User: How does this 67-residue minibinder sit on its target, the bifunctional 4-hydroxy-2-oxoglutarate aldolase/2-dehydro-3-deoxy-phosphogluconate aldolase from Rhodobacterales?

Target: MSYTHSISSRMINLVDKTSIIPIIEIEDTRHAVPLAETLINAGMSVIEVVLRTANALEAIREIAQNTTCTVGAGSLVSVDDVIKSREAGASFGVSPGSTPALVDACMDLDFPYLPGAVTASEMMNLAEKGITMLKFFPAEPAGGIPYLKSIMGPLPHLRFCPTGGVNESNFIDYLSLDNVACVGGSWIAPSKSINDQDWETISYNVKRNLIIRDGVLKIN

Starting binder: REAEAAERARESLLERLKERYPDRDASNPITLEQVVSFIDELVDAGDSSVFAMDKDAFARDVAKRRQ

Here is the predicted structure of the unmutated complex.
């Protein structure tokens, strides 16, 4: 419990000053760089692109090669996903859960990794391998704030990124917990806004939510 | 450069938020509802400079949100 594997400690460092990780679904790779630049310029520079569309890996490559954004690959469900995401230039990988094969692949490739876990046994198994920064997914359906408070006592060394049902109305409550390092969600850059190339709405969403974060959490 | 301007605009706006709620402290923090109300007042006033946004783009975005 007193040690953390390098792929987890590097994941912690990647999100150290980040409160919100936008979760991005991209259909058209031509939107990848304009989207990433919009997010960076508005104040969010760590993002997760999910592998749920045919062009996701190309979008990751475009962002990694052409912007200063820290882009991760999300929805990794196989070792092949890990390999391809790293080859595309992703700085980290995110999975909805974990398997020994996924953990081993990320360790073998020295690839920063944020695995999902929702039960104490899943969390304990990951902690035994030195993985101490976890995605809590799906956060709201799994029990939300009360569940994470319950986990704090028995598993005090674990830190979480709650994802799934997080939005403007509740992200502050998650971030107020001592065992939450950041949150993830799609409300910052909804796929409809991306598809419509509505960068102004996305920029506003970023700026608005950063004001909310600082106004509630940083001004006492 | 643009990211730095956005950060400076946010810092300036936080100082205005402190002035708006001068009785705040650790036992009486600014609430989510108060911050949202403050932002809504700025949007209603058309104050695009505190968001580091172009005036025309901000006006179009405000019009979309009010539909």
């Amino acid at each position: 419990m007193s040690y953390t594997h390098s792929i987890s400690s590097r994941m912690i460092n990647l999100v150290d000053k980040t409160s919100i990780i936008p979760i991005i679904e991209i259909e058209d790779t031509r939107h990848a760089v304009p989207l990433a630049e919009t997010l960076i310029n508005a104040g969010m520079s760590v993002i997760e692109v999910v592998l749920r569309t045919a062009n996701a890996l190309e979008a990751i490559r475009e962002i990694a090669q052409n912007t200063t954004c820290t882009v991760g690959a999300g929805s990794l469900v196989s070792v092949d996903d890990v390999i391809k995401s790293r080859e595309a230039g992703a700085s980290f990988g995110v999975s909805p859960g974990s398997t020994p094969a996924l953990v081993d692949a990320c360790m073998d490739l020295d690839f920063p990794y944020l695995p999902g876990a929702v039960t104490a046994s899943e969390m304990m198994n990951l902690a035994e391998k030195g993985i101490t920064m976890l995605k809590f997914f799906p956060a709201e359906p799994a029990g939300g704030i009360p569940y994470l408070k319950s986990i704090m006592g028995p598993l005090p060394h674990l830190r979480f990124c709650p994802t799934g049902g997080v939005n403007e109305s509740n992200f502050i409550d998650y971030l107020s917990l001592d065992n939450v390092a950041c949150v993830g969600g799609s409300w910052i850059a909804p796929s409809k806004s991306i598809n419509d190339q509505d960068w102004e709405t996305i920029s506003y969403n970023v700026k608005r939510n950063l004001i909310i974060r600082d106004g509630v959490l940083k001004i006492n | 450069r643009e990211a730095e301007a956005a950060e400076r605009a946010r810092e300036s706006l936080l100082e205005r938020l402190k002035e708006r709620y001068p009785d705040r402290d650790a036992s009486n923090p600014i609430t989510l509802e108060q911050v949202v109300s403050f932002i809504d007042e700025l949007v209603d006033a058309g104050d695009s400079s505190v968001f580091a946004m172009d005036k025309d783009a901000f006006a179009r975005d405000v019009a979309k949100r009010r539909q």

Advisor: Binder helices 1 and 2 cover a largely nonpolar helical patch around target Ile211, Ile212, Gly215 and Ile219. A loop carrying binder Phe51 meets target Tyr204 and Lys207, while helix 3 faces target Asp198, Glu200 and Tyr204. All structures and binding effects here are computed, and confirming them would take experiments. Each mutant is compared with its parent, the best design up to that point.

User: I'm thinking about R10N/L17F/R60A. Worth it?

Advisor: In helix 1, Arg10 forms a salt bridge with target Asp214 and Leu17 touches target Gly215; in helix 3, Arg60 pairs with target Glu200. Probably not: predicted binding falls sharply. No reliable pose emerges, so blaming the removal of two salt bridges is only a guess.

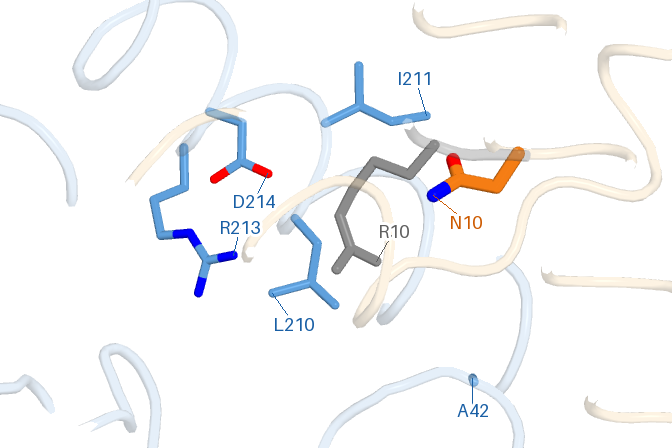
R10N overlaid on the parent's pose near target Leu210, Ile211 and Asp214, with the old side chain gray, the new one orange and target residues blue. Only one of the repeated predictions is pictured each time, with dashes for its possible hydrogen bonds; the description keeps to bonds found in a majority of the models.

User: Predict the consequence of K18W for target engagement.

Advisor: Lys18, in helix 1, rests against target Ile219. Engagement is expected to weaken. The tryptophan meets target Lys218 instead, and binder Leu14, Val43 and Ala57 each lose a contact, suggesting that its bulk shifts the binder.

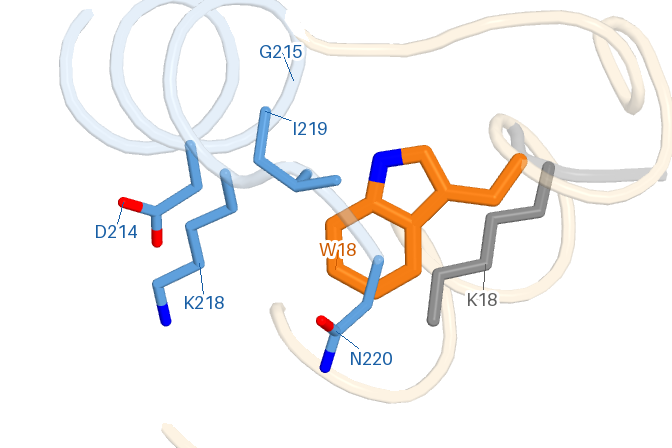
K18W near target Lys218 and Ile219.

User: How does binding shift, if at all, with R24F/L32A/D47E?

Advisor: Loop residue Arg24 touches target Ile219, Leu32 in helix 2 touches target Ser169 and Ile212, and loop residue Asp47 has no lasting contact. Predicted binding hardly shifts, so the parent stays. Phe24 still meets target Ile219, Ala32 only grazes the surface and Glu47 stays free. These side chains may contribute little.

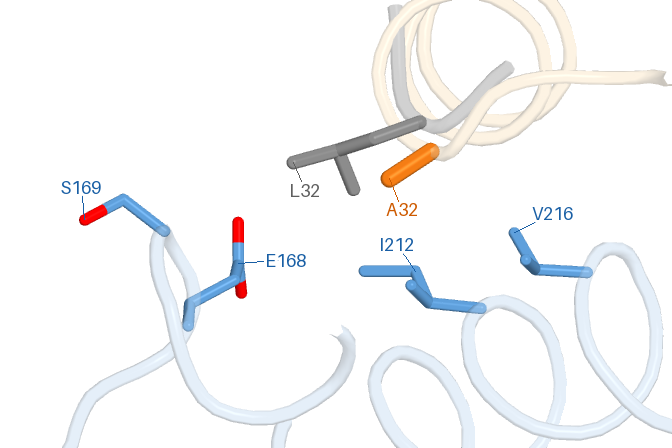
L32A near target Ser169, Ile212 and Val216.

User: Would A3M/I30F/R65H disrupt binding?

Advisor: Ala3 in helix 1 touches target Asn41, loop residue Ile30 skims target Gly215, Val216 and Ile219, and Arg65 in helix 3 lies against target Tyr204. Yes, severe disruption is predicted. Met3 reaches target Gly43, Phe30 presses on target Gly215 and Ile219, and His65 keeps the tyrosine contact. These contacts don't explain the drop.

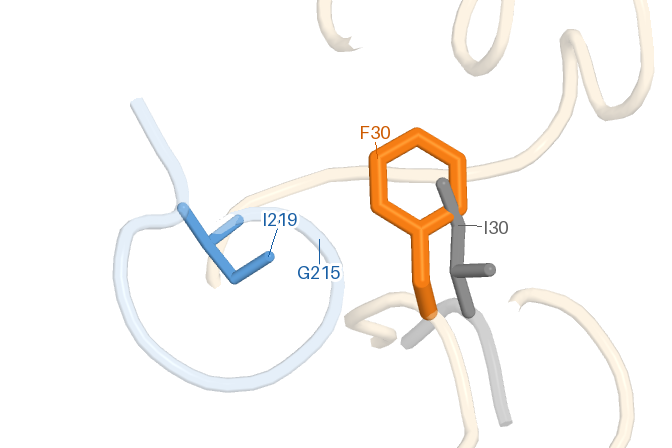
I30F beside target Gly215 and Ile219.

User: Describe the change in predicted affinity from L13F/I39L.

Advisor: Leu13 in helix 1 and Ile39 in helix 2 both touch target Ile211. Predicted affinity rises, and this mutant becomes the parent. Phe13 keeps that contact, Leu39 spans target Arg208, Ile211 and Ile212, and binder Glu2 gains a salt bridge to target Lys207. The pair probably fills the nonpolar patch better, though neither substitution can be credited alone.

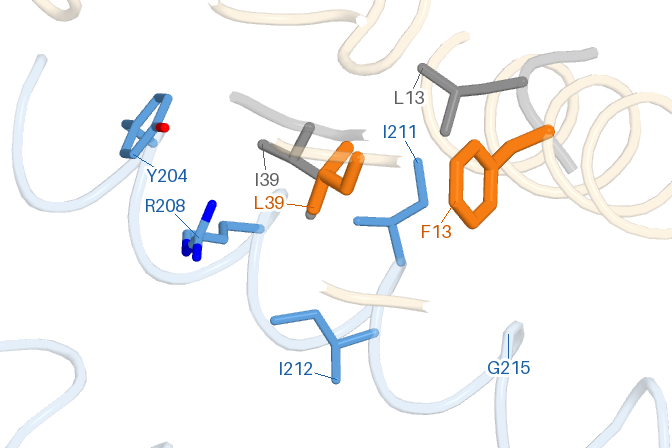
I39L and L13F around target Arg208, Ile211 and Ile212.

User: Is R24Q/F51R/A57P worth making?

Advisor: Arg24 touches target Ile219, and Ala57 in helix 3 brushes target Glu200. Phe51 lies across target Tyr204, Lys207 and Arg208, with a backbone hydrogen bond to the lysine. Probably not; binding is predicted to fall. Gln24 hydrogen-bonds to the backbone of target Ile219, but Arg51 and Pro57 hold no stable contact. Arginine plausibly suits that positive patch poorly, and proline may distort helix 3.

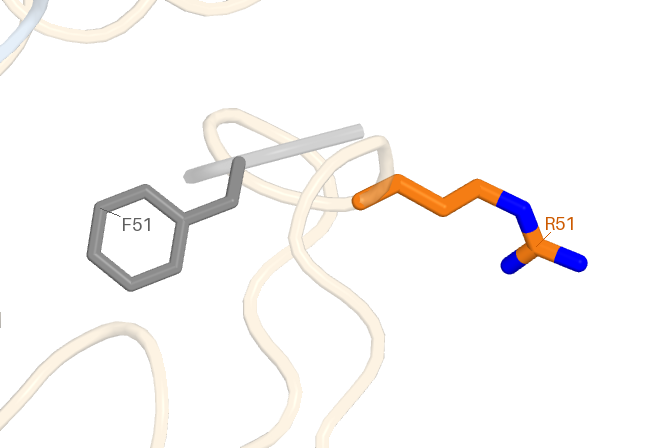
F51R, with the parent overlaid on the mutant's pose and no target residue close enough to draw.

User: What would D40Y do to engagement?

Advisor: Asp40, in helix 2, forms a salt bridge with target Arg208. Much weaker engagement is predicted. Tyr40 hydrogen-bonds to the same arginine, while binder Leu39 loses target Ile212. A bulky neutral group is apparently a poor replacement for a compact negative charge here.

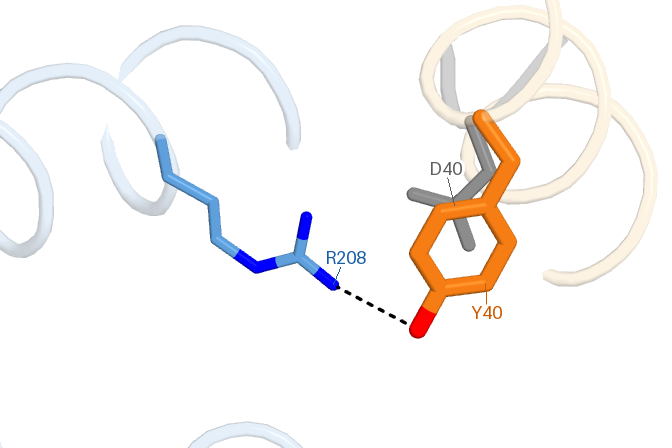
D40Y beside target Arg208.

User: Can you tell me how binding shifts with E2D/L39F?

Advisor: Glu2, in helix 1, touches target Asn41 and pairs with target Lys207, while Leu39 covers target Arg208, Ile211 and Ile212. Computed binding shifts steeply downward. Asp2 keeps only the asparagine contact. Phe39 trades target Ile212 for Tyr204, and binder Phe51 loses target Arg208. The new ring may crowd its neighbors, though the lost salt bridge could also contribute.

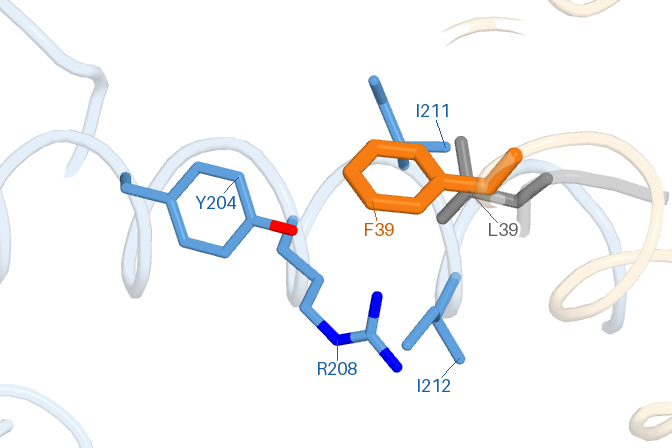
L39F among target Tyr204, Arg208, Ile211 and Ile212.

User: Would D61N disrupt binding?

Advisor: Asp61, in helix 3, touches target Tyr204 and sits against target Glu200, another negative charge. No, it is predicted to enhance binding, and it is carried forward. Asn61 keeps the tyrosine contact and hydrogen-bonds to the glutamate, probably turning repulsion into attraction with little change in size.

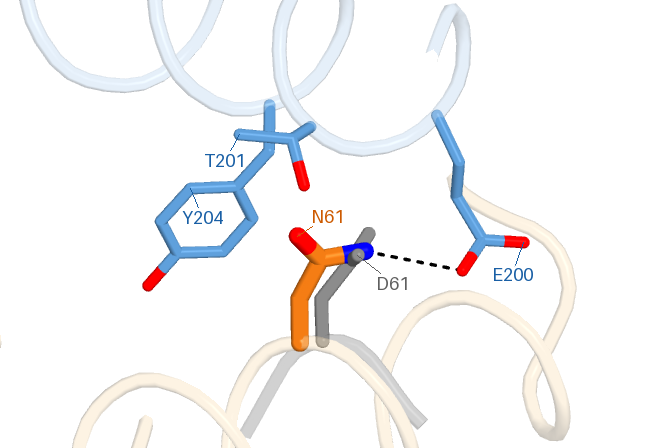
D61N near target Glu200, Thr201 and Tyr204.

User: How does predicted affinity change with E2G/S12D/N61V?

Advisor: Glu2 pairs with target Lys207, Ser12 in helix 1 has no regular partner, and Asn61 hydrogen-bonds to target Glu200. Predicted affinity rises, making this the parent. Gly2 gives up the salt bridge and Asp12 stays free. Val61 nestles against target Glu200, Thr201 and Tyr204, and binder Phe58 also reaches that tyrosine. Better packing there is a plausible cause, but the three substitutions come together.

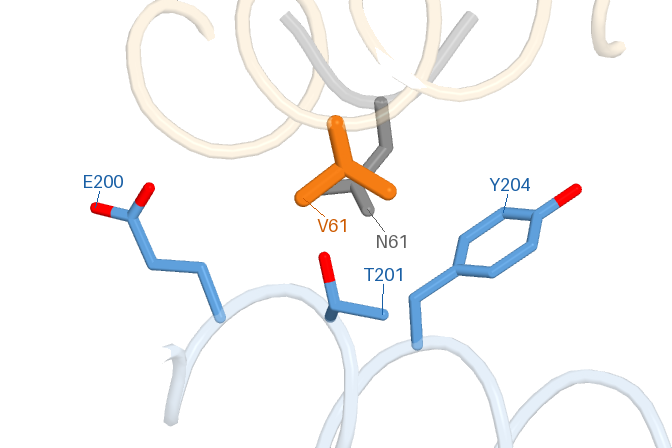
N61V near target Glu200, Thr201 and Tyr204.

User: I'm considering L39V/V61F. Worth it?

Advisor: Leu39 spans target Arg208, Ile211 and Ile212, and Val61 spans target Glu200, Thr201 and Tyr204. Probably not; a loss in binding is predicted. Val39 loses both isoleucines and Phe61 loses the glutamate. The first may be too short for its site, the second too large, or both.

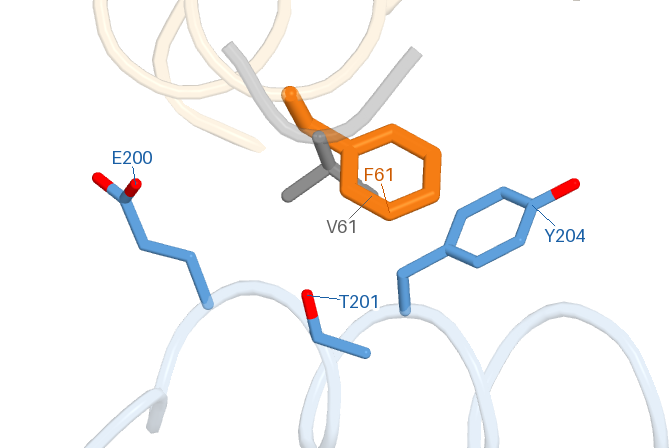
V61F near target Glu200, Thr201 and Tyr204.

User: Predict how F13Y/A57L/R65A affects engagement.

Advisor: Phe13 touches target Ile211, Ala57 touches target Glu200, and Arg65 lies on target Tyr204 near the like charge of target Arg208. Little change is expected, and the parent stays. Tyr13 and Leu57 keep the same partners, Ala65 scarcely reaches the tyrosine, and binder Arg60 loses its salt bridge. Reduced repulsion may offset those losses.

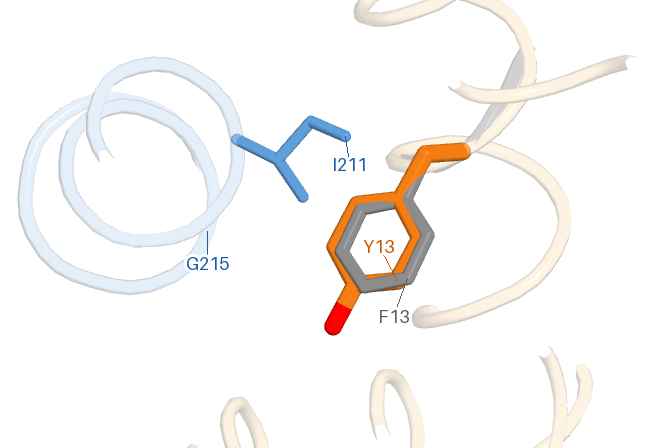
F13Y beside target Ile211 and Gly215.

User: Which way, if any, does binding shift with L39P/V50A/F51M?

Advisor: Leu39 covers target Arg208, Ile211 and Ile212. In the loop, Val50 grazes target Ile211, and Phe51 contacts target Tyr204, Lys207, Arg208 and Ile211. Modelled binding shifts far downward. There is no trustworthy pose to interpret, but proline may break helix 2 just as the loop loses its aromatic anchor.

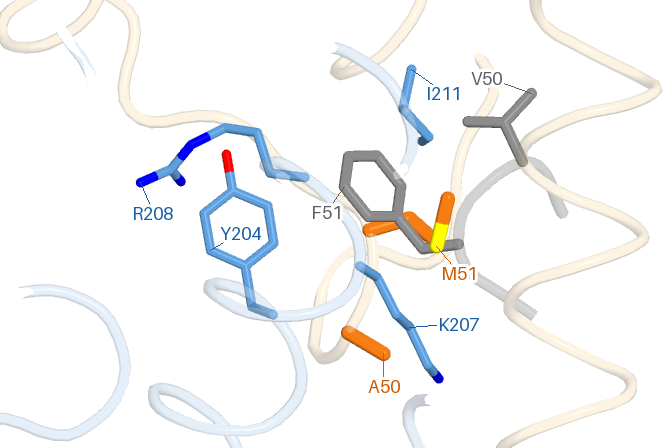
F51M and V50A near target Tyr204, Lys207, Arg208 and Ile211.

User: Would R24Y/V43M/A57N disrupt binding?

Advisor: Arg24 touches target Ile219, Val43 in helix 2 skims target Tyr204 and Arg208, and Ala57 touches target Glu200. Yes, predicted binding weakens. The new residues meet target Ile219, Tyr204 and Glu200 respectively, but binder Leu39 loses target Ile212 and binder Val61 loses target Thr201. Added bulk may loosen the neighboring packing.

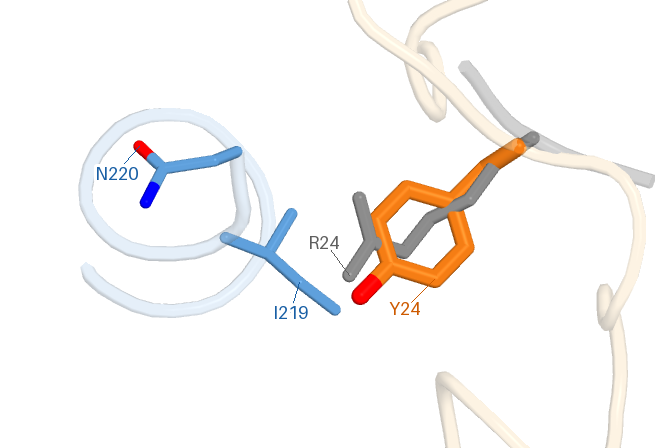
R24Y beside target Ile219 and Asn220.

User: Describe what G2E/A26P does to predicted affinity.

Advisor: Gly2 just brushes target Asn41, and loop residue Ala26 has no persistent contact. Predicted affinity holds steady, so the parent stays. Pro26 remains free, while Glu2 regains its salt bridge to target Lys207. That bridge seems to add little, perhaps because it lies at a mobile helix end.

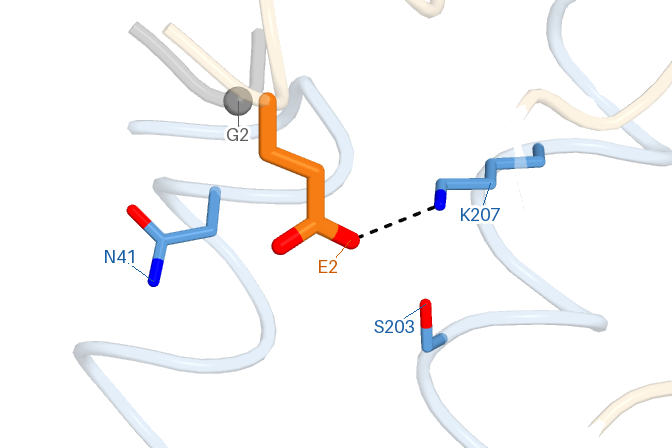
G2E near target Asn41 and Lys207.

User: Would R24L be worth it?

Advisor: Arg24 leans on target Ile219 from its loop. Not for binding; no change is expected, and the parent is kept. Leu24 makes only glancing contact with that isoleucine, suggesting that close packing from this position is dispensable.

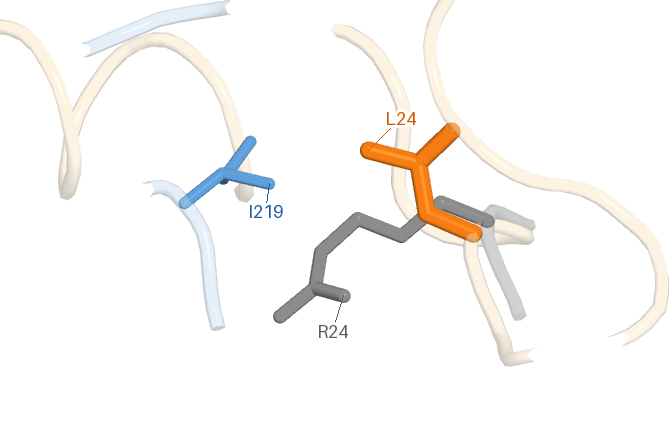
R24L beside target Ile219.

User: Predict the effect of L32Q on engagement.

Advisor: In this parent, Leu32 rests on target Val216. Engagement is predicted to stay about the same, so leucine remains. Gln32 keeps that contact and adds target Ile172. The site may be exposed enough to accept a polar group.

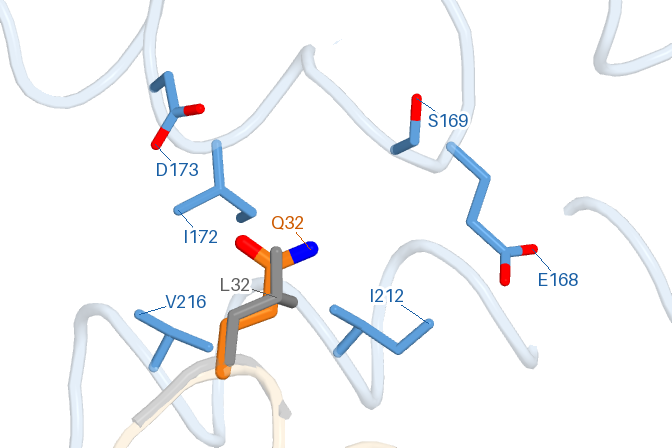
L32Q near target Ile172 and Val216.

User: How does binding shift, if at all, with L32A?

Advisor: Leu32 again starts against target Val216. Predicted binding doesn't shift appreciably, and the parent stays. Ala32 hardly reaches the valine, so the larger side chain probably contributes little.

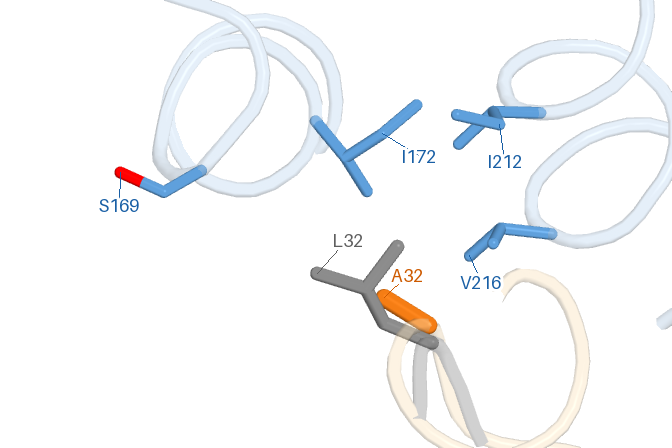
L32A near target Ile212 and Val216.

User: Which design comes out best overall?

Advisor: The one carrying E2G/S12D/L13F/I39L/D61V relative to the start. It is predicted to bind far better than the starting design, with a confidently modelled interface.

Its sequence: RGAEAAERAREDFLERLKERYPDRDASNPITLEQVVSFLDELVDAGDSSVFAMDKDAFARVVAKRRQ

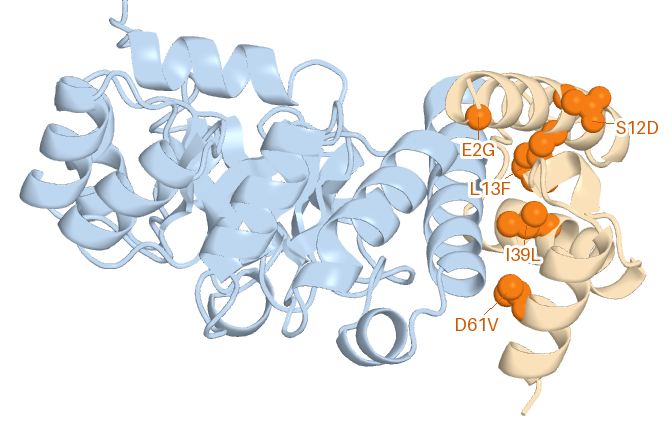
The final complex, with the target pale blue, the binder pale orange and side chains that differ from the start as orange spheres.

User: What does this target want from a binder?

Advisor: The predictions favor well-fitted nonpolar packing along the target helix from Tyr204 to Ile219. Binder position 13 suits an aromatic ring over target Ile211, and position 39 suits leucine across target Arg208, Ile211 and Ile212. Position 51 suits phenylalanine against target Tyr204 and Lys207. All three preferences are inferred from combined substitutions.

Single substitutions support keeping binder Asp40 opposite target Arg208 and removing the negative charge at binder position 61, beside target Glu200. A compact neutral residue is favored there, either asparagine or, in the best design, valine. Binder positions 24 and 32, and probably 2, are more forgiving.

The predictions disfavor tryptophan at binder position 18 and tyrosine at 40. Less directly, they argue against replacing binder Leu39 or Phe51 and against putting proline in the contacting helices. Extra contacts alone do not ensure better predicted binding, especially when the added bulk disturbs packing nearby.